# A minibinder against a bacterial UPF0033 domain-containing protein

Target sequence: MADVKVDKSIDARGSYCPGPLMELIKSIKGAEVGSVIEVLSSDLGSAKDIPEWVAKVGHELVYNEKASDGEYWRIAVKKVK

Starting binder: GDYDPKNITLELYRDKDDNILEVFVFRRKKGSPSARLLFFAQIEQEGDKIDVKKAKKAVKKEVKKNPEYRSILKEVMKKENIKKYDLDQ

Modelled complex:
């Protein structure tokens, strides 16, 4: 269920959109193709907008799940190009 | 709804390490610090300086694809609603 290897995790809990999205974009631009980058966000808007950006650009959304231990989302994206 | 045309921004992000200009249109709800993404585009540009003219052209193209955004076009094009950012810091 959860043996997803995350290469980088960005803790953006404390930022509001567009902060978490921009941290993700910056990280993806600097990463190797195939990297899995996770963003943690307490912002509901970011949890909806990040998947939209990922889908339109053409990367892979690995997971988008609400955490069980607090009020935040864990969103992982795989750079595919 | 809480839609307010005055809370619409065109936000442009540039990274000198690639040829991409990220063009985002965000809406903010009154009393909320968080923005919501209405739409975005990625466009190619050369040089490190943000090409606002190309960004505006991309916004018009997106509005043509999504007629529900026509009402915000005039507002998002105002100078005071355009923000420019460097992704490289």
């Amino acid at each position: 269920m959860a043996d997803v290897k995350v290469d980088k995790s960005i803790d953006a809990r404390g930022s509001y959109c567009p902060g978490p999205l921009m941290e993700l974009i910056k990280s993806i631009k600097g990463a190797e193709v195939g990297s899995v980058i996770e963003v943690l966000s307490s912002d509901l808007g970011s949890a909806k907008d990040i998947p939209e950006w990922v889908a339109k650009v053409g990367h892979e959304l690995v997971y988008n799940e609400k955490a069980s231990d607090g009020e935040y989302w864990r969103i992982a994206v795989k750079k595919v190009k | 709804g809480d839609y307010d045309p005055k809370n619409i921004t065109l936000e442009l992000y540039r990274d000198k390490d690639d040829n991409i200009l990220e063009v985002f249109v965000f809406r903010r709800k009154k009393g909320s610090p968080s923005a919501r993404l209405l739409f975005f585009a990625q466009i190619e540009q050369e040089g490190d300086k943000i090409d606002v003219k190309k960004a505006k052209k991309a916004v018009k193209k997106e509005v043509k694809k999504n007629p529900e955004y026509r009402s915000i076009l005039k507002e998002v094009m105002k100078k005071e609603n355009i923000k420019k950012y460097d992704l490289d810091q």

All structures and binding effects described here were predicted by computer, not measured.

## The central strand and the contacts around target K29

For the binder carrying S34V/L38N/Q42V, association was predicted to be disfavored relative to the parent sequence, the best design so far, which therefore stayed. In the binder's loop, V34 still lay against target Y16 but had no hydroxyl to continue the serine's hydrogen bond to target D43. Positions 38 and 42, on the third strand, were marginal before and after. The lost hydrogen bond may have contributed, though salt bridges to target K29 also rearranged.

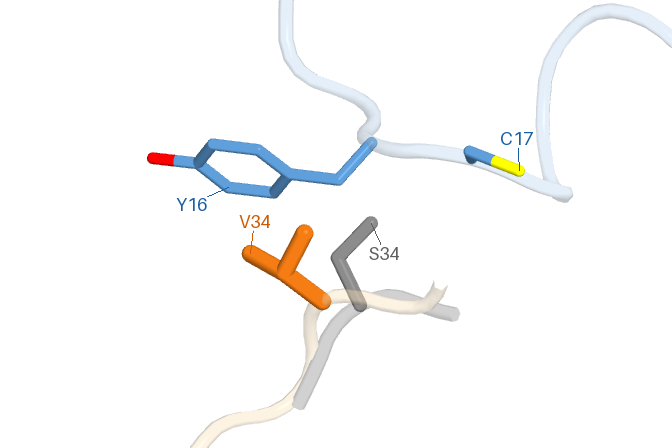
S34V beside target Y16 and C17, with the old binder laid onto the new pose, the old side chain in gray, the new one in orange and target residues in blue. Dashes in these pictures mark polar contacts in a single prediction; only those that persist from model to model count as bonds in the text.

The modeled complex suggested that D15S/K61E tightened binding, and both replacements entered the parent sequence. On the first strand, the smaller S15 only grazed target K29, while binder D17 and D18 settled against that lysine. Helix position 61 made no lasting contact in either form. Because binder R36 and L37 also lost polar bonds to target D49, the contacts did not clearly explain the gain.

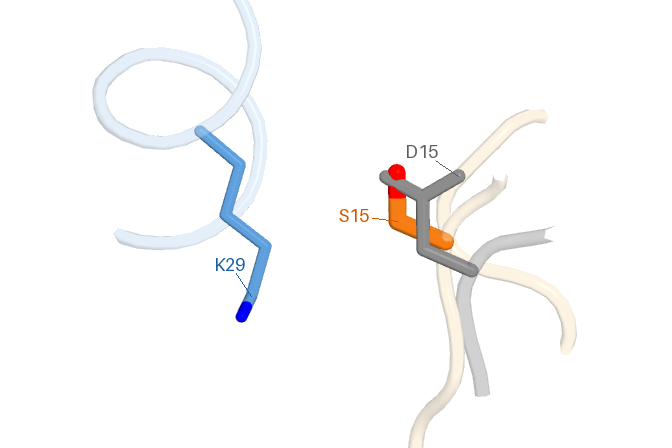
D15S near target K29.

The D4S/E22N/D88N variant was dropped, as it was predicted to bind far worse. Binder E22, on the second strand, had touched target I25, formed a salt bridge with target K29 and hydrogen-bonded to target W53. The shorter, neutral asparagine did none of this. Loop positions 4 and 88 had little or no contact to lose, making E22N the likeliest cause, although all three replacements removed negative charge.

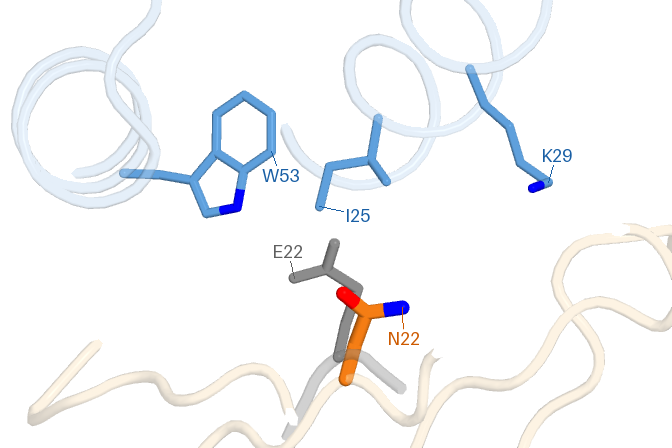
E22N with target I25, K29 and W53.

With D18N/L37F/L87D, predicted association was strongly disfavored, and the parent sequence stood. Binder D18 had paired with target K29, L37 had rested on target D49, and L87 had contacted target M22 and K29. The variant could not be placed reliably on the target, so the effects of removing a charge, enlarging a side chain and making a hydrophobic position acidic could not be separated.

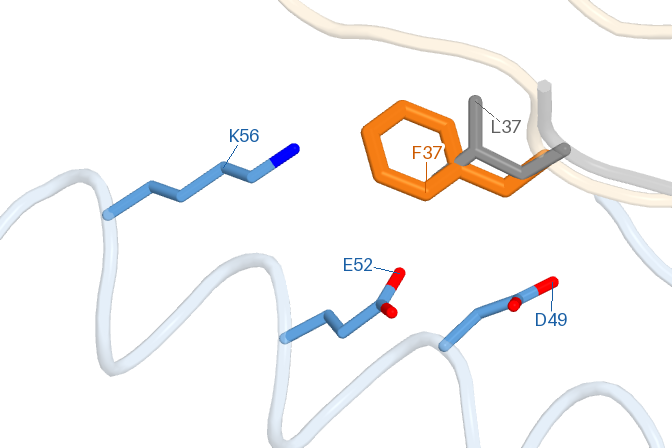
L37F with target D49, E52 and K56.

## The strands facing target W53 and P18

Modeling suggested that R14L/Q42K greatly loosened binding, so neither was kept. Position 14, on the first strand, had no stable target contact either way. Binder Q42 had lain against target V57, a contact K42 lost. A lysine may be unwelcome so near target K56, but binder D17 and E22 also lost packing against target K29, suggesting a wider shift.

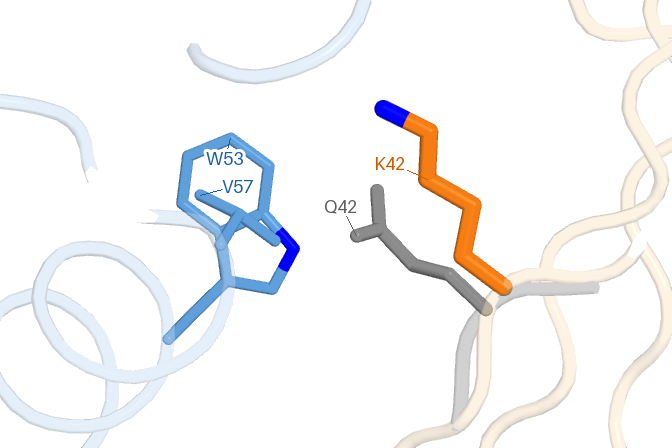
Q42K near target W53 and V57.

The F40L/E62F/M77F variant was predicted to bind better and became the parent sequence. On the third strand, leucine preserved the phenylalanine's packing against target E52, W53 and K56, though a backbone hydrogen bond to that lysine disappeared. Binder L37 also reached target E52. In the binder's helices, F62 gave up a salt bridge to target K56, and neither new phenylalanine held a target contact. The benefit could have come from a closer strand fit or from the binder's own packing.

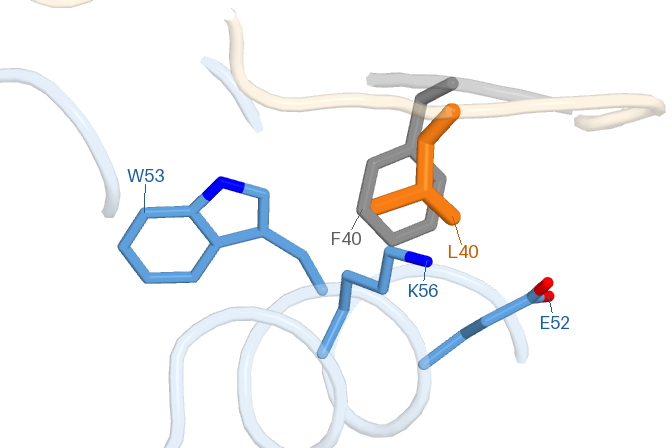
F40L against target E52, W53 and K56.

For the binder carrying D17K/E22R/F26M, computed association was much less favorable than for the parent sequence, which remained. No trustworthy docked structure emerged. Two acidic residues that had contacted target K29 were now positive, so repulsion was a reasonable inference. The variant also lacked the ring of binder F26, which had covered target C17, P18 and M22.

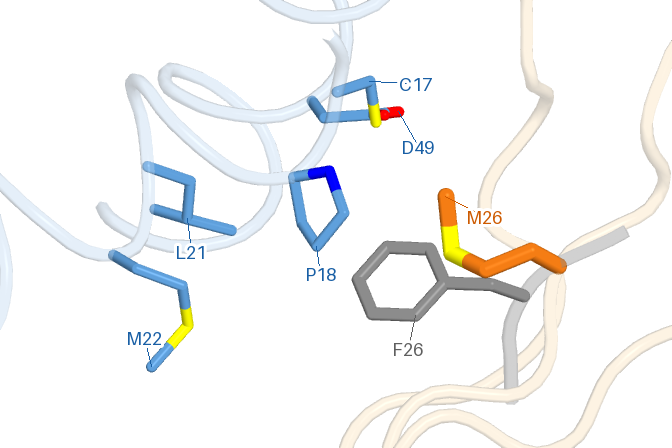
F26M with target C17, P18, L21, M22 and D49.

## The acidic loop and the third strand

The modeled complex indicated that D18Q/L37F weakened binding considerably, and the pair was set aside. Binder F37 kept the leucine's backbone hydrogen bond to target D49 and its packing on target D49 and E52, and added target L21. Neutral Q18, however, left target K29, and binder E22 lost its salt bridge there too. This pointed toward the missing charge, although an ill-fitting F37 could not be excluded.

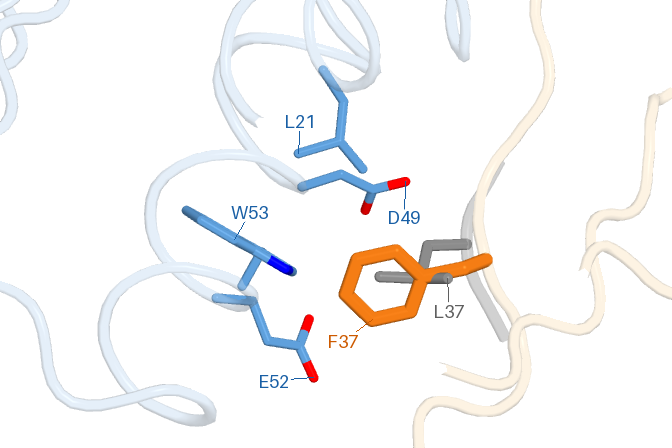
L37F among target L21, D49, E52 and W53.

The D18Y/Q42Y variant was also discarded, with a much poorer predicted interaction. Binder Y42 touched target V57 as the glutamine had, while Y18 made no lasting contact. Binder D17 and D88 took up salt bridges to target K29 in place of those from positions 18 and 22. The substitute pairings apparently did not compensate, though either tyrosine could have carried a cost.

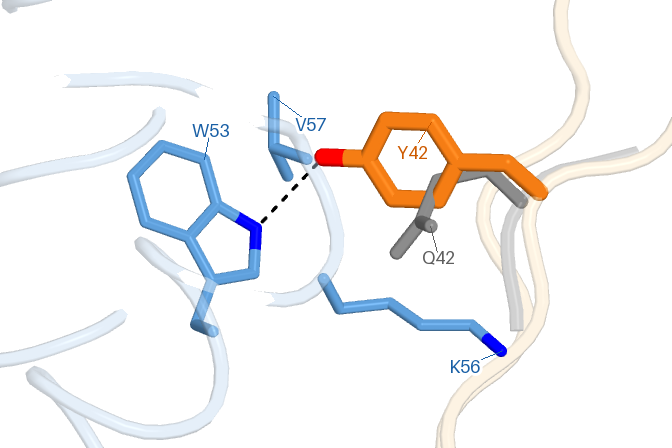
Q42Y near target W53, K56 and V57.

## The hydrophobic face of the sheet

With Y13N/R36E/L40A, association was computed to be strongly disfavored, leaving the parent sequence unchanged. Binder Y13 had packed against target M22, which the asparagine hardly reached. A40 only brushed target W53 and K56, where leucine had fitted closely. E36 lost the arginine's contact with target G45 and brought a negative charge near target D49. Reduced packing and charge repulsion were both plausible causes.

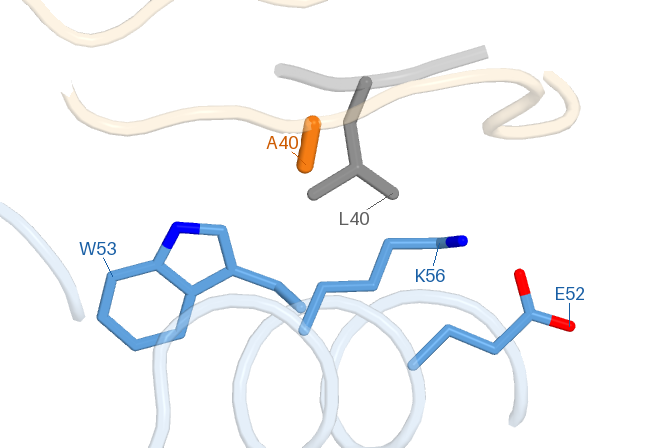
L40A with target E52, W53 and K56.

In the model, D17Q/F24I/Q42Y loosened binding markedly, and it was not adopted. Binder F24, on the second strand, had spread across target L21, M22, I25 and W53. Isoleucine barely reached this patch, suggesting that hydrophobicity could not stand in for a broad ring. Binder Q17 also made only faint contact with target K29, while Y42 retained the contact with target V57.

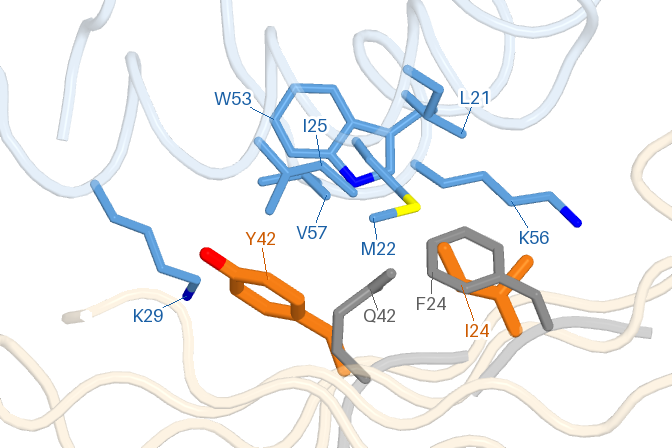
F24I and Q42Y with target L21, M22, I25, K29, W53, K56 and V57.

The Y13F/S15D/D88K variant was rejected, its predicted binding being far weaker. Binder F13 kept target M22 and added target I25, and the restored D15 leaned on target K29 again. Yet binder D17, D18 and E22 all lost packing against that lysine, and K88 lost the aspartate's faint contact with target K26. D15 may have competed with its neighbors for the lysine, while the added positive charge may have been unfavorable near this basic helix.

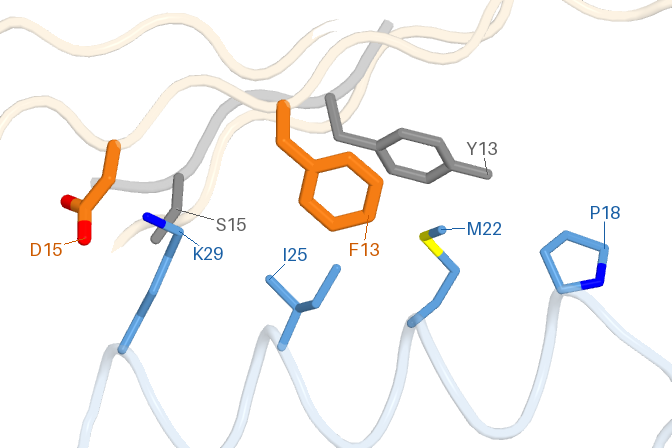
Y13F and S15D with target P18, M22, I25 and K29.

For the binder carrying D17L/L37M/L40A, predicted association was on par with the parent sequence, which was retained. Binder L17 still lay against target K29, so that contact did not require a charge. Flexible M37 kept the leucine's interactions and extended to target W53, perhaps offsetting the packing lost with A40. Alanine at position 40 was thus tolerable in this setting, and may not have been the main problem in Y13N/R36E/L40A.

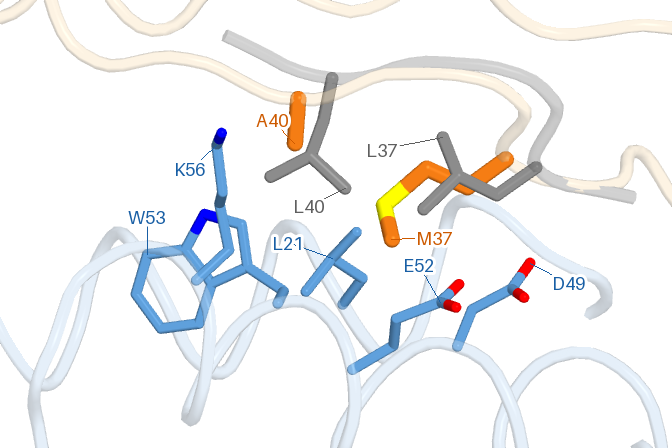
L37M and L40A with target L21, D49, E52, W53 and K56.

The modeled complex suggested that E11L/E22L loosened binding sharply, and the parent sequence stayed. On the first strand, L11 packed against target P18 and M22, where the glutamate had only skimmed the proline. L22, however, could form neither the salt bridge to target K29 nor the hydrogen bond to target W53. As with asparagine and arginine at this position, the result fitted a need for the glutamate's carboxylate.

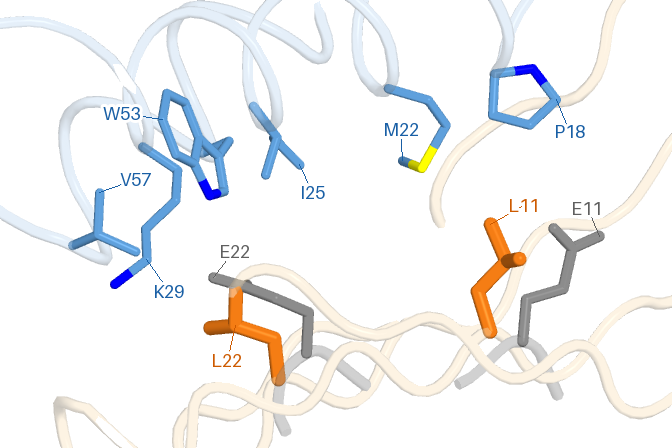
E22L and E11L with target P18, M22, I25, K29, W53 and V57.

The Y13A/R36M/L40I variant was predicted to bind worse and was not carried forward. Binder A13 scarcely touched target M22, and F26 lost that methionine too. M36 gave up target G45 for a glancing contact with target K48, and I40 held target W53 and K56 but not E52. Binder Y85 moved onto target M22 and L87 onto target I25 and K26, possibly cushioning these losses.

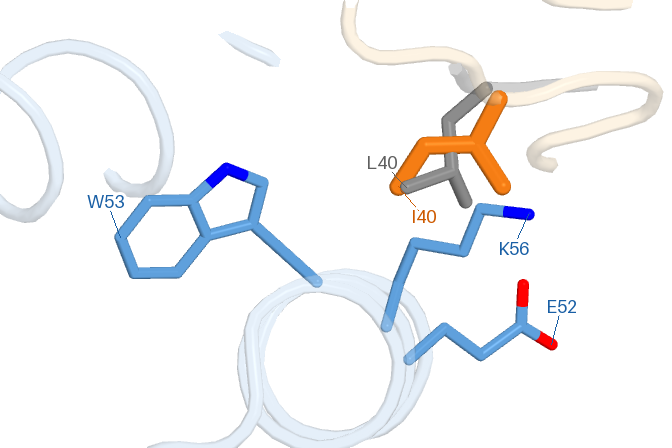
L40I with target E52, W53 and K56.

## The target's Y16 loop and neighboring helices

With D17E/F26T/L87Y, predicted association fell far below that of the parent sequence, so none was kept. Binder E17 retained target K29 and added target G30, whereas Y87 lost the leucine's hold on the lysine. Small, polar T26 reached only target P18, giving up target C17 and M22. Binder S34 also lost target Y16 and D43, and F24 lost target W53, suggesting that the ring at position 26 had helped seat its neighbors.

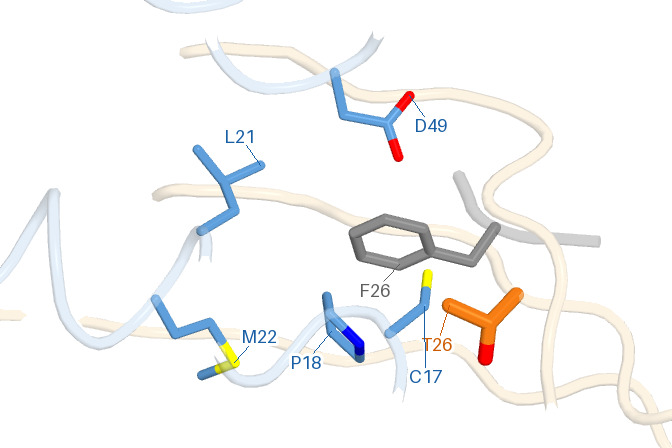
F26T with target C17, P18, L21, M22 and D49.

Modeling indicated that D18Q/L40W greatly weakened binding, and it too was left behind. Bulky W40 kept target W53 and K56 and traded target E52 for V57. Binder Q18 touched target K29 but could not form a salt bridge, and binder E22 lost its own. The same disruption had accompanied D18Q/L37F, strengthening the case for aspartate at position 18 without clearing the tryptophan.

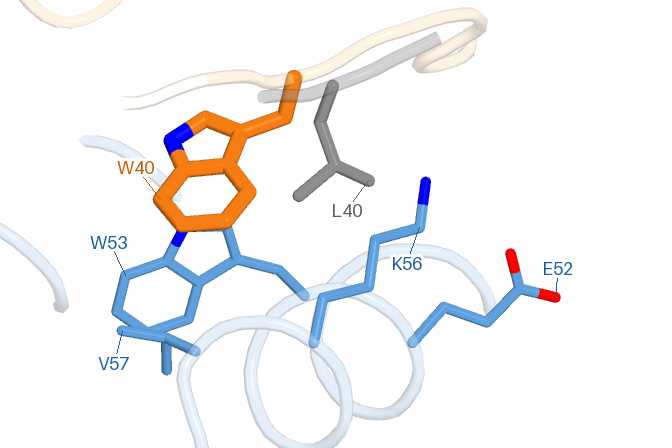
L40W with target E52, W53, K56 and V57.

The I20W/R36Q variant was dropped because it was predicted to bind worse. On the second strand, tryptophan only grazed target K29, just as isoleucine had. Binder Q36 lost the arginine's contact with target G45, and adjacent L37 lost target E52. Arginine's length and charge may suit this spot near target D49, although their salt bridge appeared in only some models.

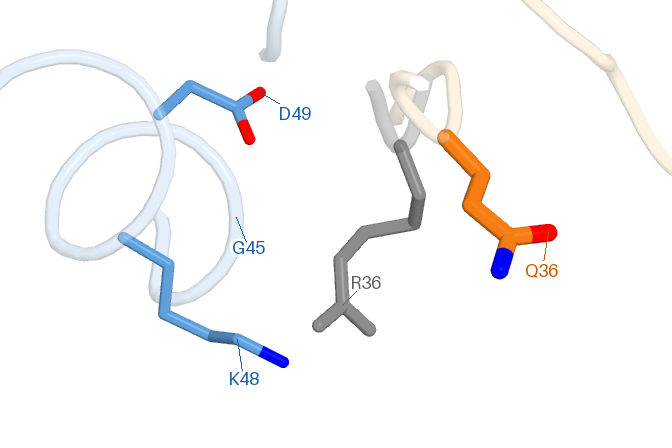
R36Q near target G45, K48 and D49.

## The complete interface

The best design overall carried D15S/K61E and F40L/E62F/M77F. It was predicted to bind far better than the starting binder, with a confidently modeled interface.

Final binder: GDYDPKNITLELYRSKDDNILEVFVFRRKKGSPSARLLFLAQIEQEGDKIDVKKAKKAVKEFVKKNPEYRSILKEVFKKENIKKYDLDQ

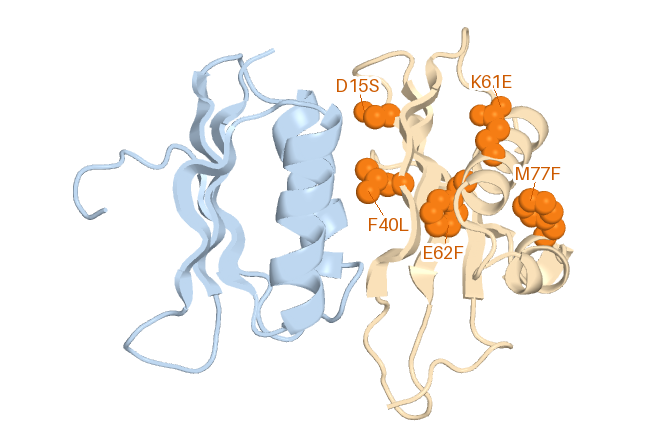
The whole final complex, with the target in pale blue, the binder in pale orange and side chains that differ from the start as orange spheres.

Since replacements were always made in groups, preferences at single positions remained inferences. The predictions favored a hydrophobic center, with binder F24 over target L21, M22, I25 and W53, F26 over target C17, P18 and M22, and Y13 against target M22. Beside it, they favored carboxylates at binder D18 and E22 to pair with target K29, with E22 also hydrogen-bonding to target W53. Every variant that replaced either acid was predicted to bind far worse. Binder L87 added packing against the same lysine, and position 17 accepted leucine in one combination.

Along the other edge, the favored design used binder S34 to hydrogen-bond to target D43, and the backbones of A35 and L37 to bond to target C17 and D49. It kept R36 by target G45 and Q42 by target V57. Medium-sized hydrophobic side chains suited positions 37 and 40, with leucine at both in the best design.

The predictions argued against shrinking the central aromatic residues, neutralizing or reversing the charges at positions 18 and 22, and adding positive charge near target K29. Variants with F37 or W40 also fared poorly, though always alongside the loss of binder D18. Extra packing elsewhere did not make up for losing the charged pairs or the central rings.